Q: The target is an FMN-dependent NADPH-azoreductase from Nosocomiicoccus: MNILVLVGANVGSKTATALQYVTDYFETHYNTHNIEMIDLKDKTLNLADGRHYEDWSGDTKEVISKMLAADVIVIGFPVFQASIPAVLKNLFDLLPINGLKGKTVSIVSTAGSNRHFLVAEMMLKPILNYMKAHVLSSYVFITPEAYEGKRLTDVNILHRLDNLADETIDIAEAHQSFSKRKNK

The starting design is a 93-residue minibinder: GDDDDDAELAAEVAQMEAILRGYSLAQLEHFQEKLEIRSREYMAYLRKRRADVKGDSERGRRVRRRIDDQMEDARKFARGLRKVLARLLKEKQ

A model of the two together, with the target as the first chain:
């Protein structure tokens, strides 16, 4: 399968640190898959302007192409203004209708406030469900206390990330197996 | 202070209420379920983190107290949202 780990912000480092851990976990335990990590901090995306998704070039084309080619997407985002970052919303606006259909998607959110443990539920899952992704029920929510400097050190968070990664692959493989039976 | 924290918590609950007022009855019922699931998950995480803090050193006591404060803050926030949801569900029936 094609596994994409997506850091859905263009500033900061704590989300990228958590998703680097998930990427390393996939490379250790699921190395028969194609594993890629994209950090939107390293990309310059155009704003969606209504043109067809195939009409883009540069970083915008690259990121759209990787999203569409993925079987599995792990989306990480920091909570910005009680919601998802604008760059992540813009990425969804750049994708075609049903652009996540049939993909397995799981979520990691980071926030400075422990009151934001519902933001992924309220602000991200509705978009993903509308775009027909298979979204994992659980997600990992991370606050600053889980870090020592720029390192993620809370063993309970690391265990939850391990479980999220394993469950993501299990669900994606189950959906692929079910889809193959339907196509026979 | 505590008064400043309570005012800030009330403001965050009010912001969530503004969003939830736009929800249909079915969406509110769904969110009510998710509120309980996500709250239990976060509290379970905090309890495990607290249990992992060993000993009676000053640092250990300080860390456990911080986690206790996080747990109480999350409980207060969830309780505020439950009250909002109960009101909104009643209004839409």
């Amino acid at each position: 399968m094609n596994i994409l780990v997506l850091v859905g912000a263009n500033v900061g480092s704590k989300t990228a640190t958590a998703l680097q851990y998930v990427t390393d976990y996939f490379e250790t335990h699921y190395n028969t898959h194609n594993i890629e990590m994209i950090d939107l901090k390293d990309k310059t995306l155009n704003l969606a302007d209504g043109r067809h998704y195939e009409d883009w070039s540069g970083d915008t084309k690259e990121v759209i192409s990787k999203m569409l080619a993925a079987d599995v997407i792990v989306i990480g985002f920091p909570v910005f203004q009680a919601s998802i970052p604008a760059v992540l919303k813009n990425l969804f606006d750049l994708l075609p209708i049903n652009g996540l259909k049939g993909k397995t998607v799981s979520i990691v959110s980071t926030a400075g406030s422990n009151r934001h443990f519902l933001v992924a539920e309220m602000m991200l899952k509705p978009i993903l469900n509308y775009m027909k992704a298979h979204v994992l029920s659980s997600y990992v929510f991370i606050t600053p206390e889980a870090y020592e400097g720029k390192r993620l050190t809370d063993v309970n968070i690391l265990h939850r990330l391990d479980n999220l990664a394993d469950e993501t692959i299990d669900i994606a493989e189950a959906h692929q197996s079910f889809s193959k039976r339907k196509n026979k | 202070g505590d008064d400043d924290d309570d005012a800030e918590l009330a403001a965050e609950v009010a912001q969530m209420e503004a969003i939830l007022r736009g929800y249909s009855l079915a969406q509110l019922e769904h969110f009510q379920e998710k509120l309980e699931i996500r709250s239990r998950e976060y509290m379970a995480y905090l309890r495990k983190r607290r249990a992992d803090v060993k000993g009676d050193s000053e640092r250990g006591r300080r860390v456990r107290r911080r986690i206790d404060d996080q747990m109480e803050d999350a409980r207060k926030f969830a309780r505020g949202l439950r009250k909002v949801l109960a009101r909104l569900l009643k209004e839409k029936q």

Where do they meet?

A: Binder helices 1 and 3 flank target Arg115. Helix 2 runs from the hydrophobic Phe117, Leu118 and Met122 toward Asp154, Asn156 and Arg160. Residues numbered above 100 are always the target's, and lower numbers are the binder's unless stated. All structures and binding outcomes here are computed, not measured. Each mutant is built on the reference, initially the starting design, and replaces it only if predicted to bind better.

Q: Phe31 rests on Leu118 and Met122, while Glu8 grazes Arg115 and Leu35 grazes Leu118. Does E8S+F31E+L35I strengthen, weaken or preserve binding?

A: Weakens it, by this estimate. Ser8 hydrogen-bonds to Arg115 and Ile35 meets Leu118, but Glu31 gives up the ring's packing and sits near Glu121. Like charges replacing a hydrophobic contact probably hurt.

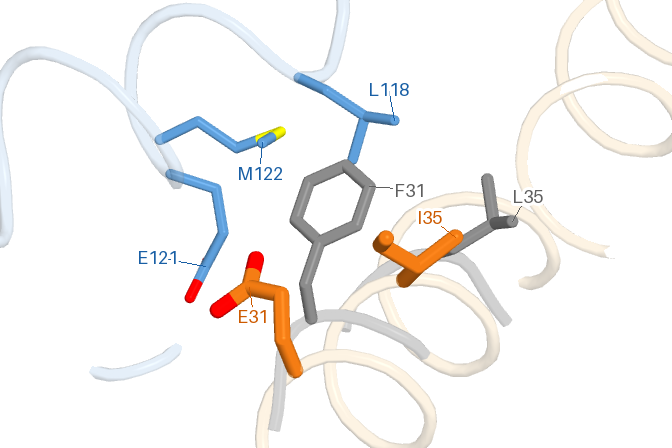
F31E and L35I by target Leu118, Glu121 and Met122, with old side chains gray, new ones orange and target residues blue. In every panel, a dashed line is a polar contact in that particular model; some don't hold up in repeat predictions, and the text doesn't count them.

Q: Asp52 hydrogen-bonds to Asn156; Leu35 and Ser39 brush Leu118 and Phe117. Is binding diminished in L35F+S39Y+D52N?

A: Yes, greatly, in the prediction. The new rings settle on Leu118 and Phe117, but Asn52 loses the hydrogen bond, and Phe31 and Phe77 lose contacts. The added bulk may displace existing packing.

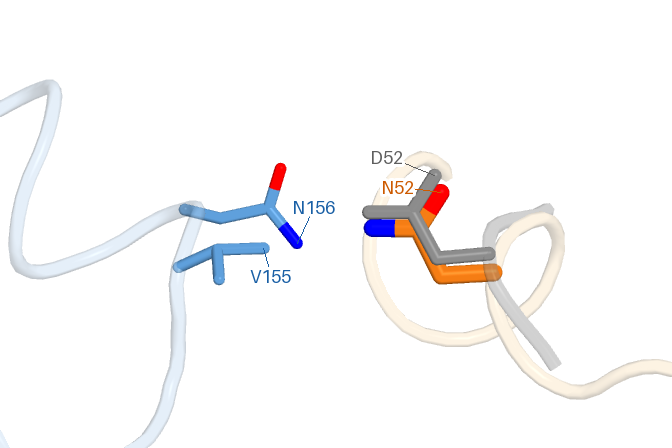
D52N beside target Val155 and Asn156.

Q: Leu9 lies against Arg115, and Asp52 bonds to Asn156. Does L9F+D52N make the binder stickier?

A: No, it is predicted to be less sticky. Phe9 only skims Arg115, and Asn52 again misses its bond, perhaps because an amide accepts hydrogen bonds less strongly than a carboxylate. Either swap could be responsible.

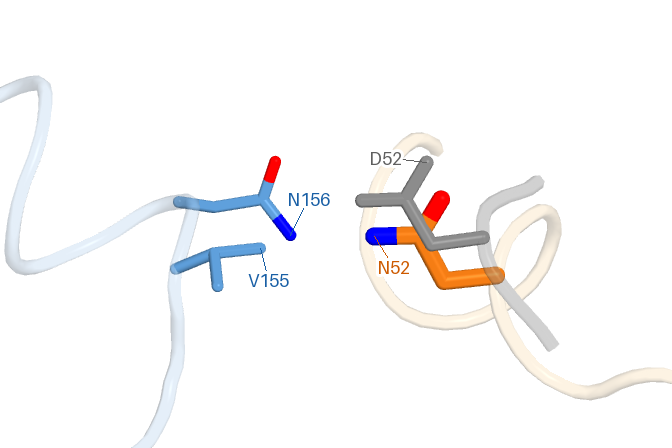
D52N with target Val155 and Asn156.

Q: Phe77 leans on Arg115, and Leu81 just reaches Leu118. Suppose F77W+L81F were introduced. What would happen?

A: Binding would probably weaken. Trp77 keeps Arg115 and Phe81 packs against Leu118, but Tyr42 leaves Phe117 and Phe141, and Glu41 loses its bond to Ser138. Together, the larger side chains may shift helix 2.

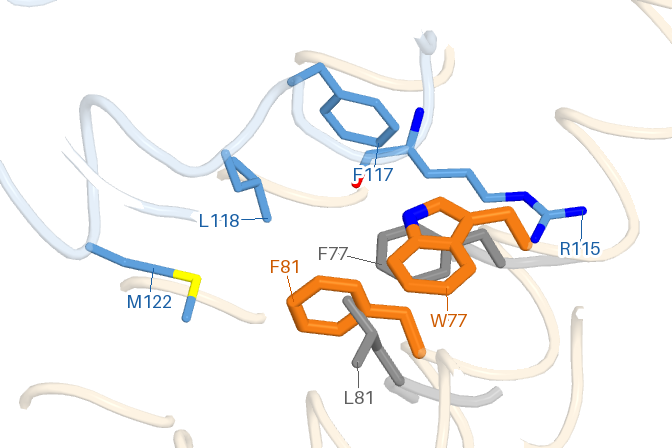
F77W and L81F near target Arg115, Phe117, Leu118 and Met122.

Q: Leu9 and Phe77 both press on Arg115, with Glu8 at its fringe. What does E8Q+L9M+F77H do to binding?

A: Decline, and a steep one, as modelled. All three positions keep their contacts, so these explain little. Farther off, Ile19 leaves Met122 and Phe31 leaves Leu118.

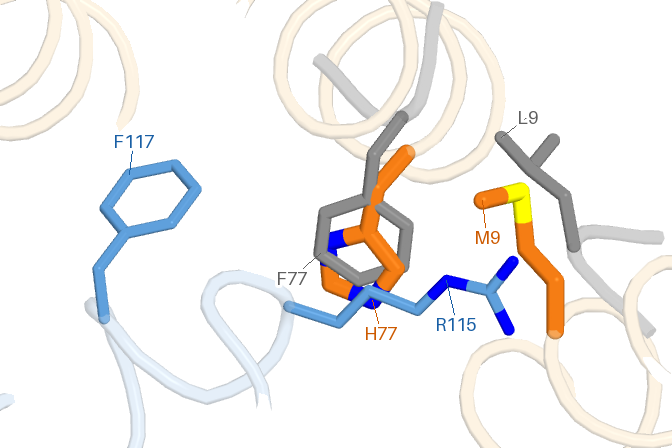
F77H and L9M by target Arg115 and Phe117.

Q: Tyr45 bonds to Asp154 and lies across Asn156, Ile157 and Arg160. Asp52 bonds to Asn156, and Leu35 grazes Leu118. What is your estimate for L35M+Y45F+D52E?

A: Weaker binding, by this estimate. Met35 packs against Leu118 and Glu52 retains the Asn156 bond. Phe45 keeps most of the packing but has no hydroxyl for Asp154, a plausible cost.

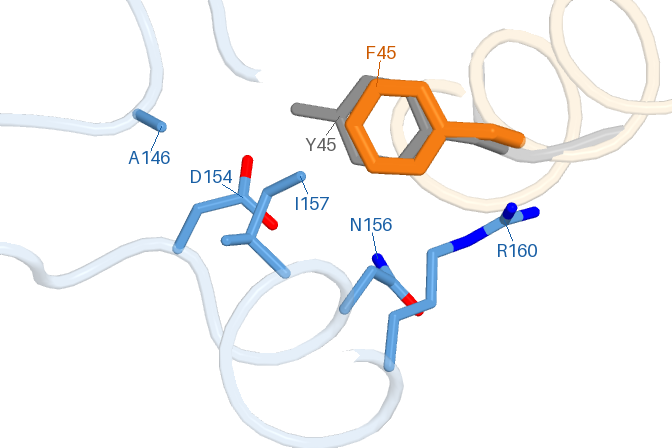
Y45F among target Asp154, Asn156, Ile157 and Arg160.

Q: Glu41 hydrogen-bonds to Ser138 and, through backbone, to Arg160. Asp5 hardly reaches Arg115. Does D5E+E41K diminish binding?

A: Yes, severely, by prediction. The binder no longer has a reliable modelled placement, so new contacts cannot be read. A positive lysine near Arg160 is a likelier culprit than the conservative D5E.

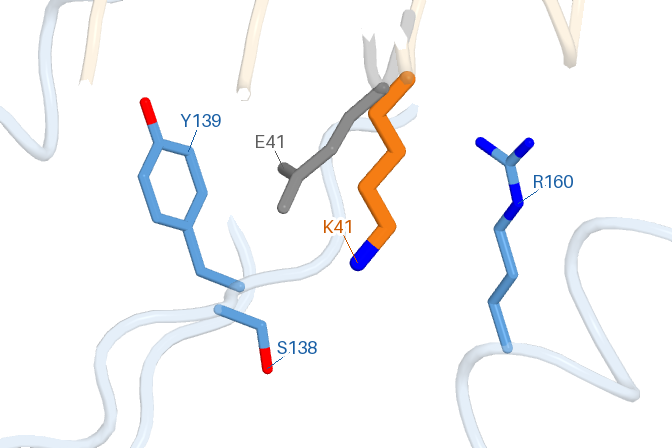
E41K near target Ser138, Tyr139 and Arg160.

Q: Glu12 and Asp73 form salt bridges with Arg115, Asp73 also bonds to Asn114, and Phe31 covers Leu118 and Met122. Is E12Q+F31A+D73N stickier?

A: No, far less sticky in the model. Both amides lose their bridges, and Ala31 retains only Met122. Glu8 picks up a bridge to Arg115, apparently too little to offset the lost charges and ring.

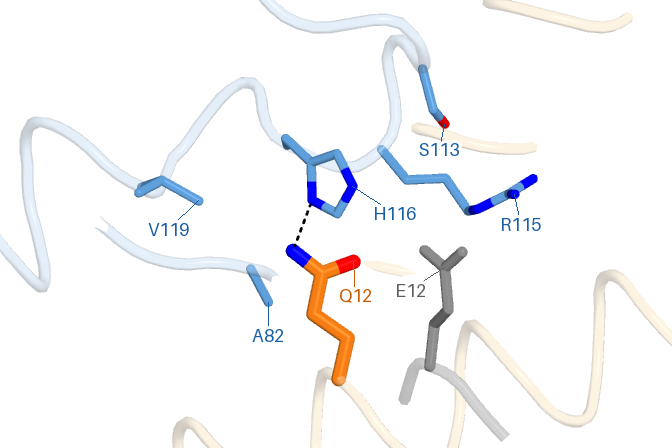
E12Q beside target Ala82, Arg115 and His116.

Q: Glu12 pairs with Arg115, Tyr23 brushes Met122, and Asp52 bonds to Asn156. What would E12D+Y23F+D52A do?

A: Binding would probably weaken a great deal. Asp12 keeps the salt bridge and Phe23 stays marginal, but Ala52 has no lasting contact. Losing the Asn156 bond may contribute, as may Tyr42 slipping off Phe117.

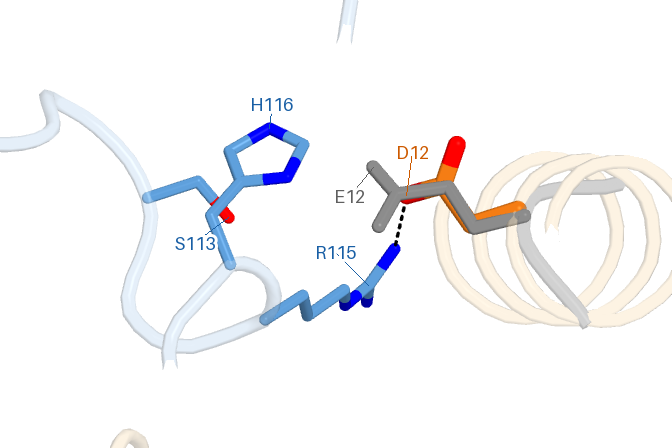
E12D by target Ser113, Arg115 and His116.

Q: Arg38 spans Phe117, Leu118 and Tyr139, bridges to Glu121 and bonds to the Ser137 backbone. Ala74 grazes Asn114, and Phe77 rests on Arg115. A verdict on R38V+A74G+F77P?

A: Decline, predicted to be large. Val38 keeps only Phe117 and Tyr139, Gly74 makes slight contact, and Pro77 touches Arg115, Phe117 and Leu118. Glycine and proline so close together may destabilize helix 3.

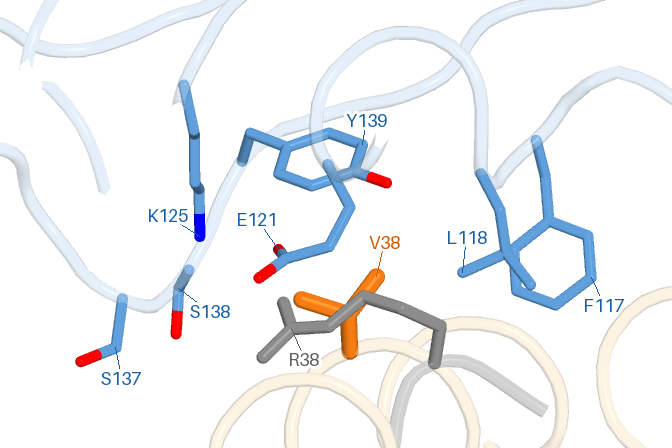
R38V amid target Phe117, Leu118, Glu121, Ser137 and Tyr139.

Q: Met16 lies against Met122, and Glu8 skims Arg115. Does E8Q+M16S strengthen, weaken or preserve binding?

A: Strengthens it, by this estimate, so this mutant becomes the reference. Gln8 stays peripheral and Ser16 still touches Met122. Tyr23 gains a bond to the Met122 backbone, Phe31 meets Glu121, and Leu35 meets Leu118. A smaller residue 16 may allow closer seating, though neither swap is isolated.

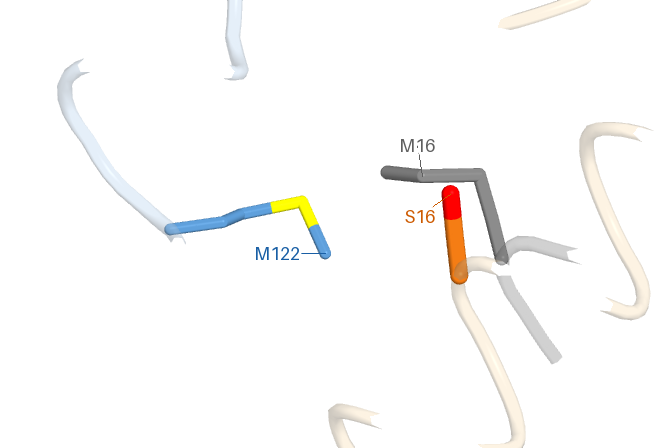
M16S next to target Met122.

Q: Asp73 bonds to Asn114 and bridges to Arg115, while Arg66 has no persistent target contact. Is binding diminished in R66L+D73E?

A: No, it is predicted to be about the same, and the reference stays. Glu73 reproduces the aspartate's interactions and Leu66 remains off the interface. Position 73 seems to accept either length of acid.

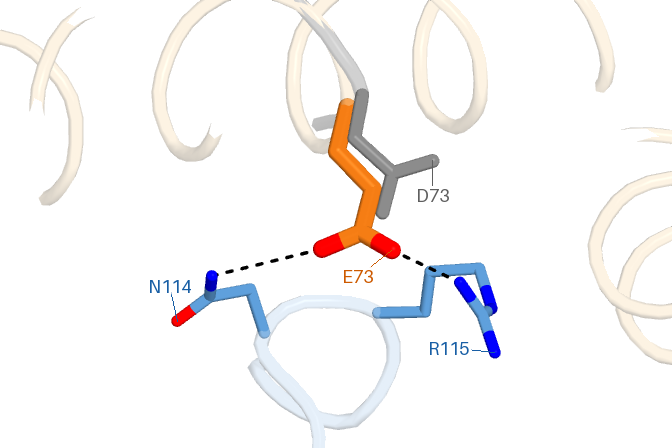
D73E by target Asn114 and Arg115.

Q: Arg38 has its bridge to Glu121, its bond to Ser137 and its hydrophobic packing; Ser39 brushes Phe117. Does R38P+S39Y make the binder stickier?

A: No, about equally sticky as computed, so neither swap is kept. Pro38 touches Leu118 and Tyr139, while Tyr39 takes over Phe117. New packing and relief of repulsion from Lys125 may offset the lost bonds. Arg38 appears replaceable here, even by a residue that usually strains helices.

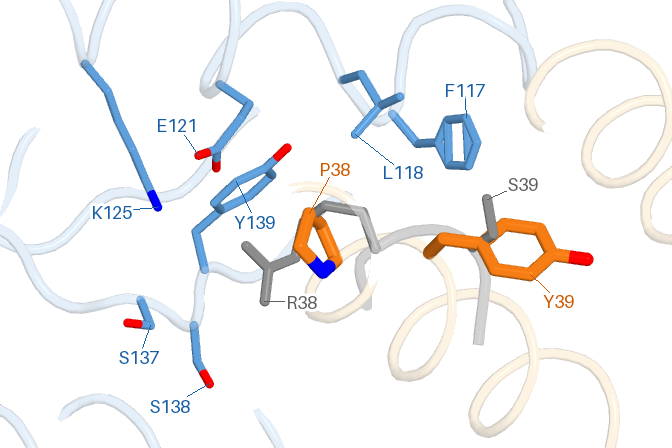
R38P and S39Y near target Phe117, Leu118, Glu121, Lys125 and Tyr139.

Q: Lys48 lies along Asn156, and Leu81 grazes Leu118. Suppose K48P+L81V were introduced?

A: Binding would probably fall sharply. Pro48 scarcely reaches Asn156, Val81 loses contact, and Asp52 loses its hydrogen bond. Proline may distort this end of helix 2.

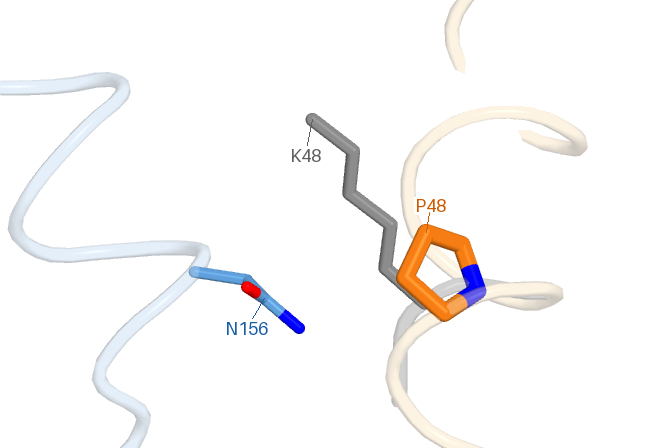
K48P beside target Asn156.

Q: Ser16 touches Met122, and Ala74 skims Asn114 and Phe117. Tyr45 bonds to Asp154 and covers Asn156 and Ile157. A verdict on S16A+Y45L+A74G?

A: Decline, a large one by prediction. Ala16 keeps Met122, but Gly74 loses contact and Leu45 holds only Ile157. As with Phe45, the missing hydroxyl may matter, and now the ring is gone too.

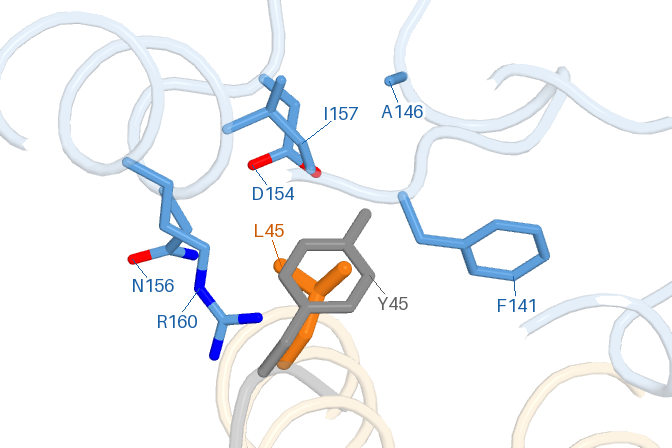
Y45L among target Asp154, Asn156, Ile157 and Arg160.

Q: Leu20 meets Met122, Arg66 is off the interface, and Gln70 hydrogen-bonds to Asn114 and Glu145. How would you estimate L20F+R66E+Q70R?

A: It weakens binding, by this estimate. Phe20 keeps Met122, Glu66 stays clear, and Arg70 trades the hydrogen bonds for packing and a salt bridge to Glu145. Asp73 packs less against Arg115, but the contacts give no clear explanation.

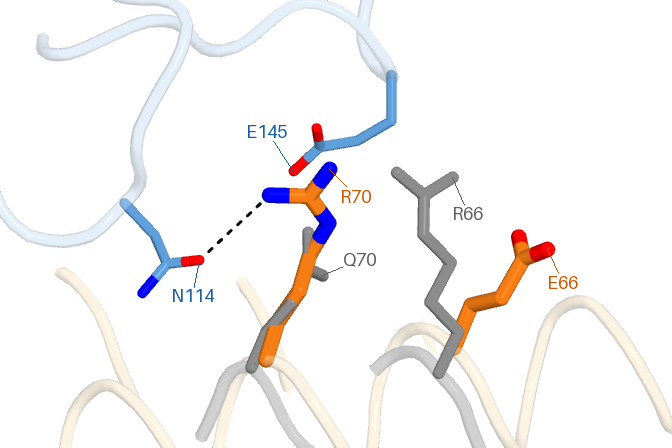
Q70R and R66E with target Asn114 and Glu145.

Q: Leu35 now rests on Leu118, Glu41 bonds to Ser138, and Lys48 lies along Asn156. Is binding diminished in L35F+E41N+K48E?

A: Yes, heavily, in the model. Phe35 keeps Leu118 and Glu48 bridges to Arg160, but Asn41 loses Ser138, and Arg38 loses its Glu121 bridge. Alongside E41K, this suggests that Glu41 matters.

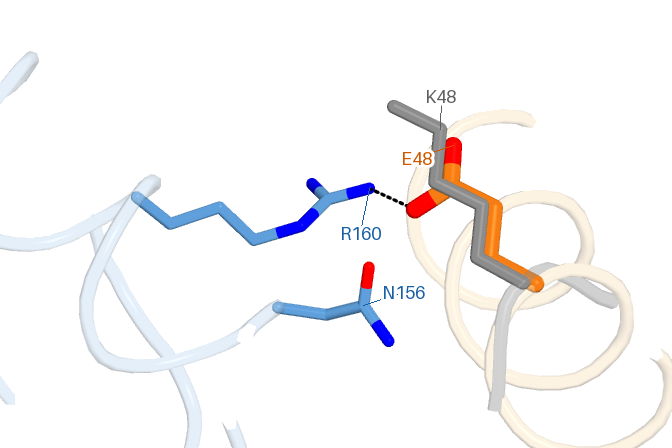
K48E by target Asn156 and Arg160.

Q: Lys34 touches Glu121 and bonds to Ser137, Ala74 skims Asn114 and Phe117, and Phe77 leans on Arg115. Is K34A+A74V+F77Y stickier?

A: Yes, it is predicted to be stickier, and it becomes the reference. Ala34 still touches Glu121, Val74 packs against Phe117, and Tyr77 spans Arg115 and Phe117. Fuller burial of Phe117 plausibly outweighs some lost packing on Leu118 and Met122, though the three swaps cannot be separated.

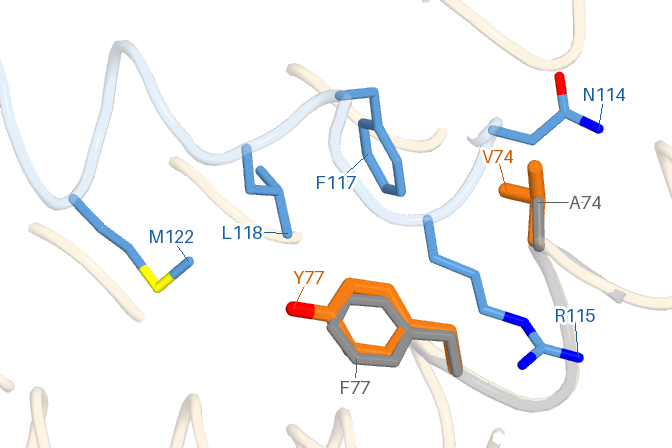
F77Y and A74V near target Asn114, Arg115, Phe117 and Leu118.

Q: Which design comes out best overall?

A: That one, carrying E8Q+M16S+K34A+A74V+F77Y. It is predicted to bind better than the start, with a confidently modelled interface.

Its sequence is: GDDDDDAQLAAEVAQSEAILRGYSLAQLEHFQEALEIRSREYMAYLRKRRADVKGDSERGRRVRRRIDDQMEDVRKYARGLRKVLARLLKEKQ

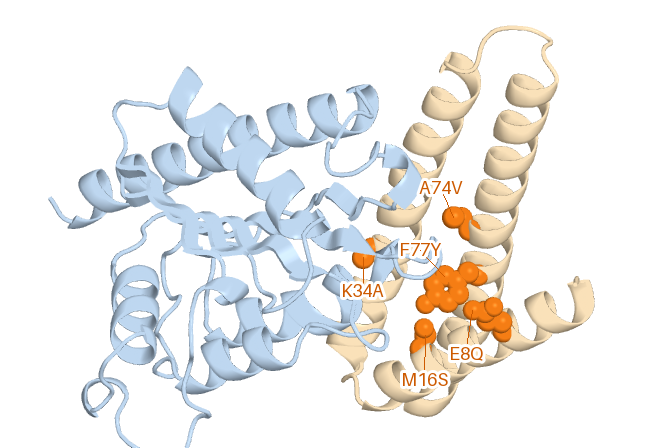
The whole final complex, with the target pale blue, the binder pale orange and side chains that differ from the start as orange spheres.

Q: What does this target want from a binder?

A: The predictions favor surrounding Arg115 with acids at 12 and 73, where Asp or Glu serves, plus Leu9 and an aromatic at 77. They favor covering Phe117 with Tyr42, Val74 and Tyr77, and meeting Met122 with Phe31, a small Ser16 and the Tyr23 hydroxyl. Along helix 2, they favor Glu41 for Ser138, Tyr45 for Asp154, and Lys48 with Asp52 for Asn156. Arg38 touches much of the site, yet can be replaced when Tyr39 accompanies the swap.

They disfavor neutralizing the acids around Arg115, putting charge at 31 or 35 bulk like phenylalanine, placing lysine at 41, glycine at 74 or proline at 48 or 77, and removing the Tyr45 hydroxyl. An extra salt bridge or larger ring does not reliably compensate for disturbed contacts. Since every mutant combines swaps, each single-position preference remains an inference.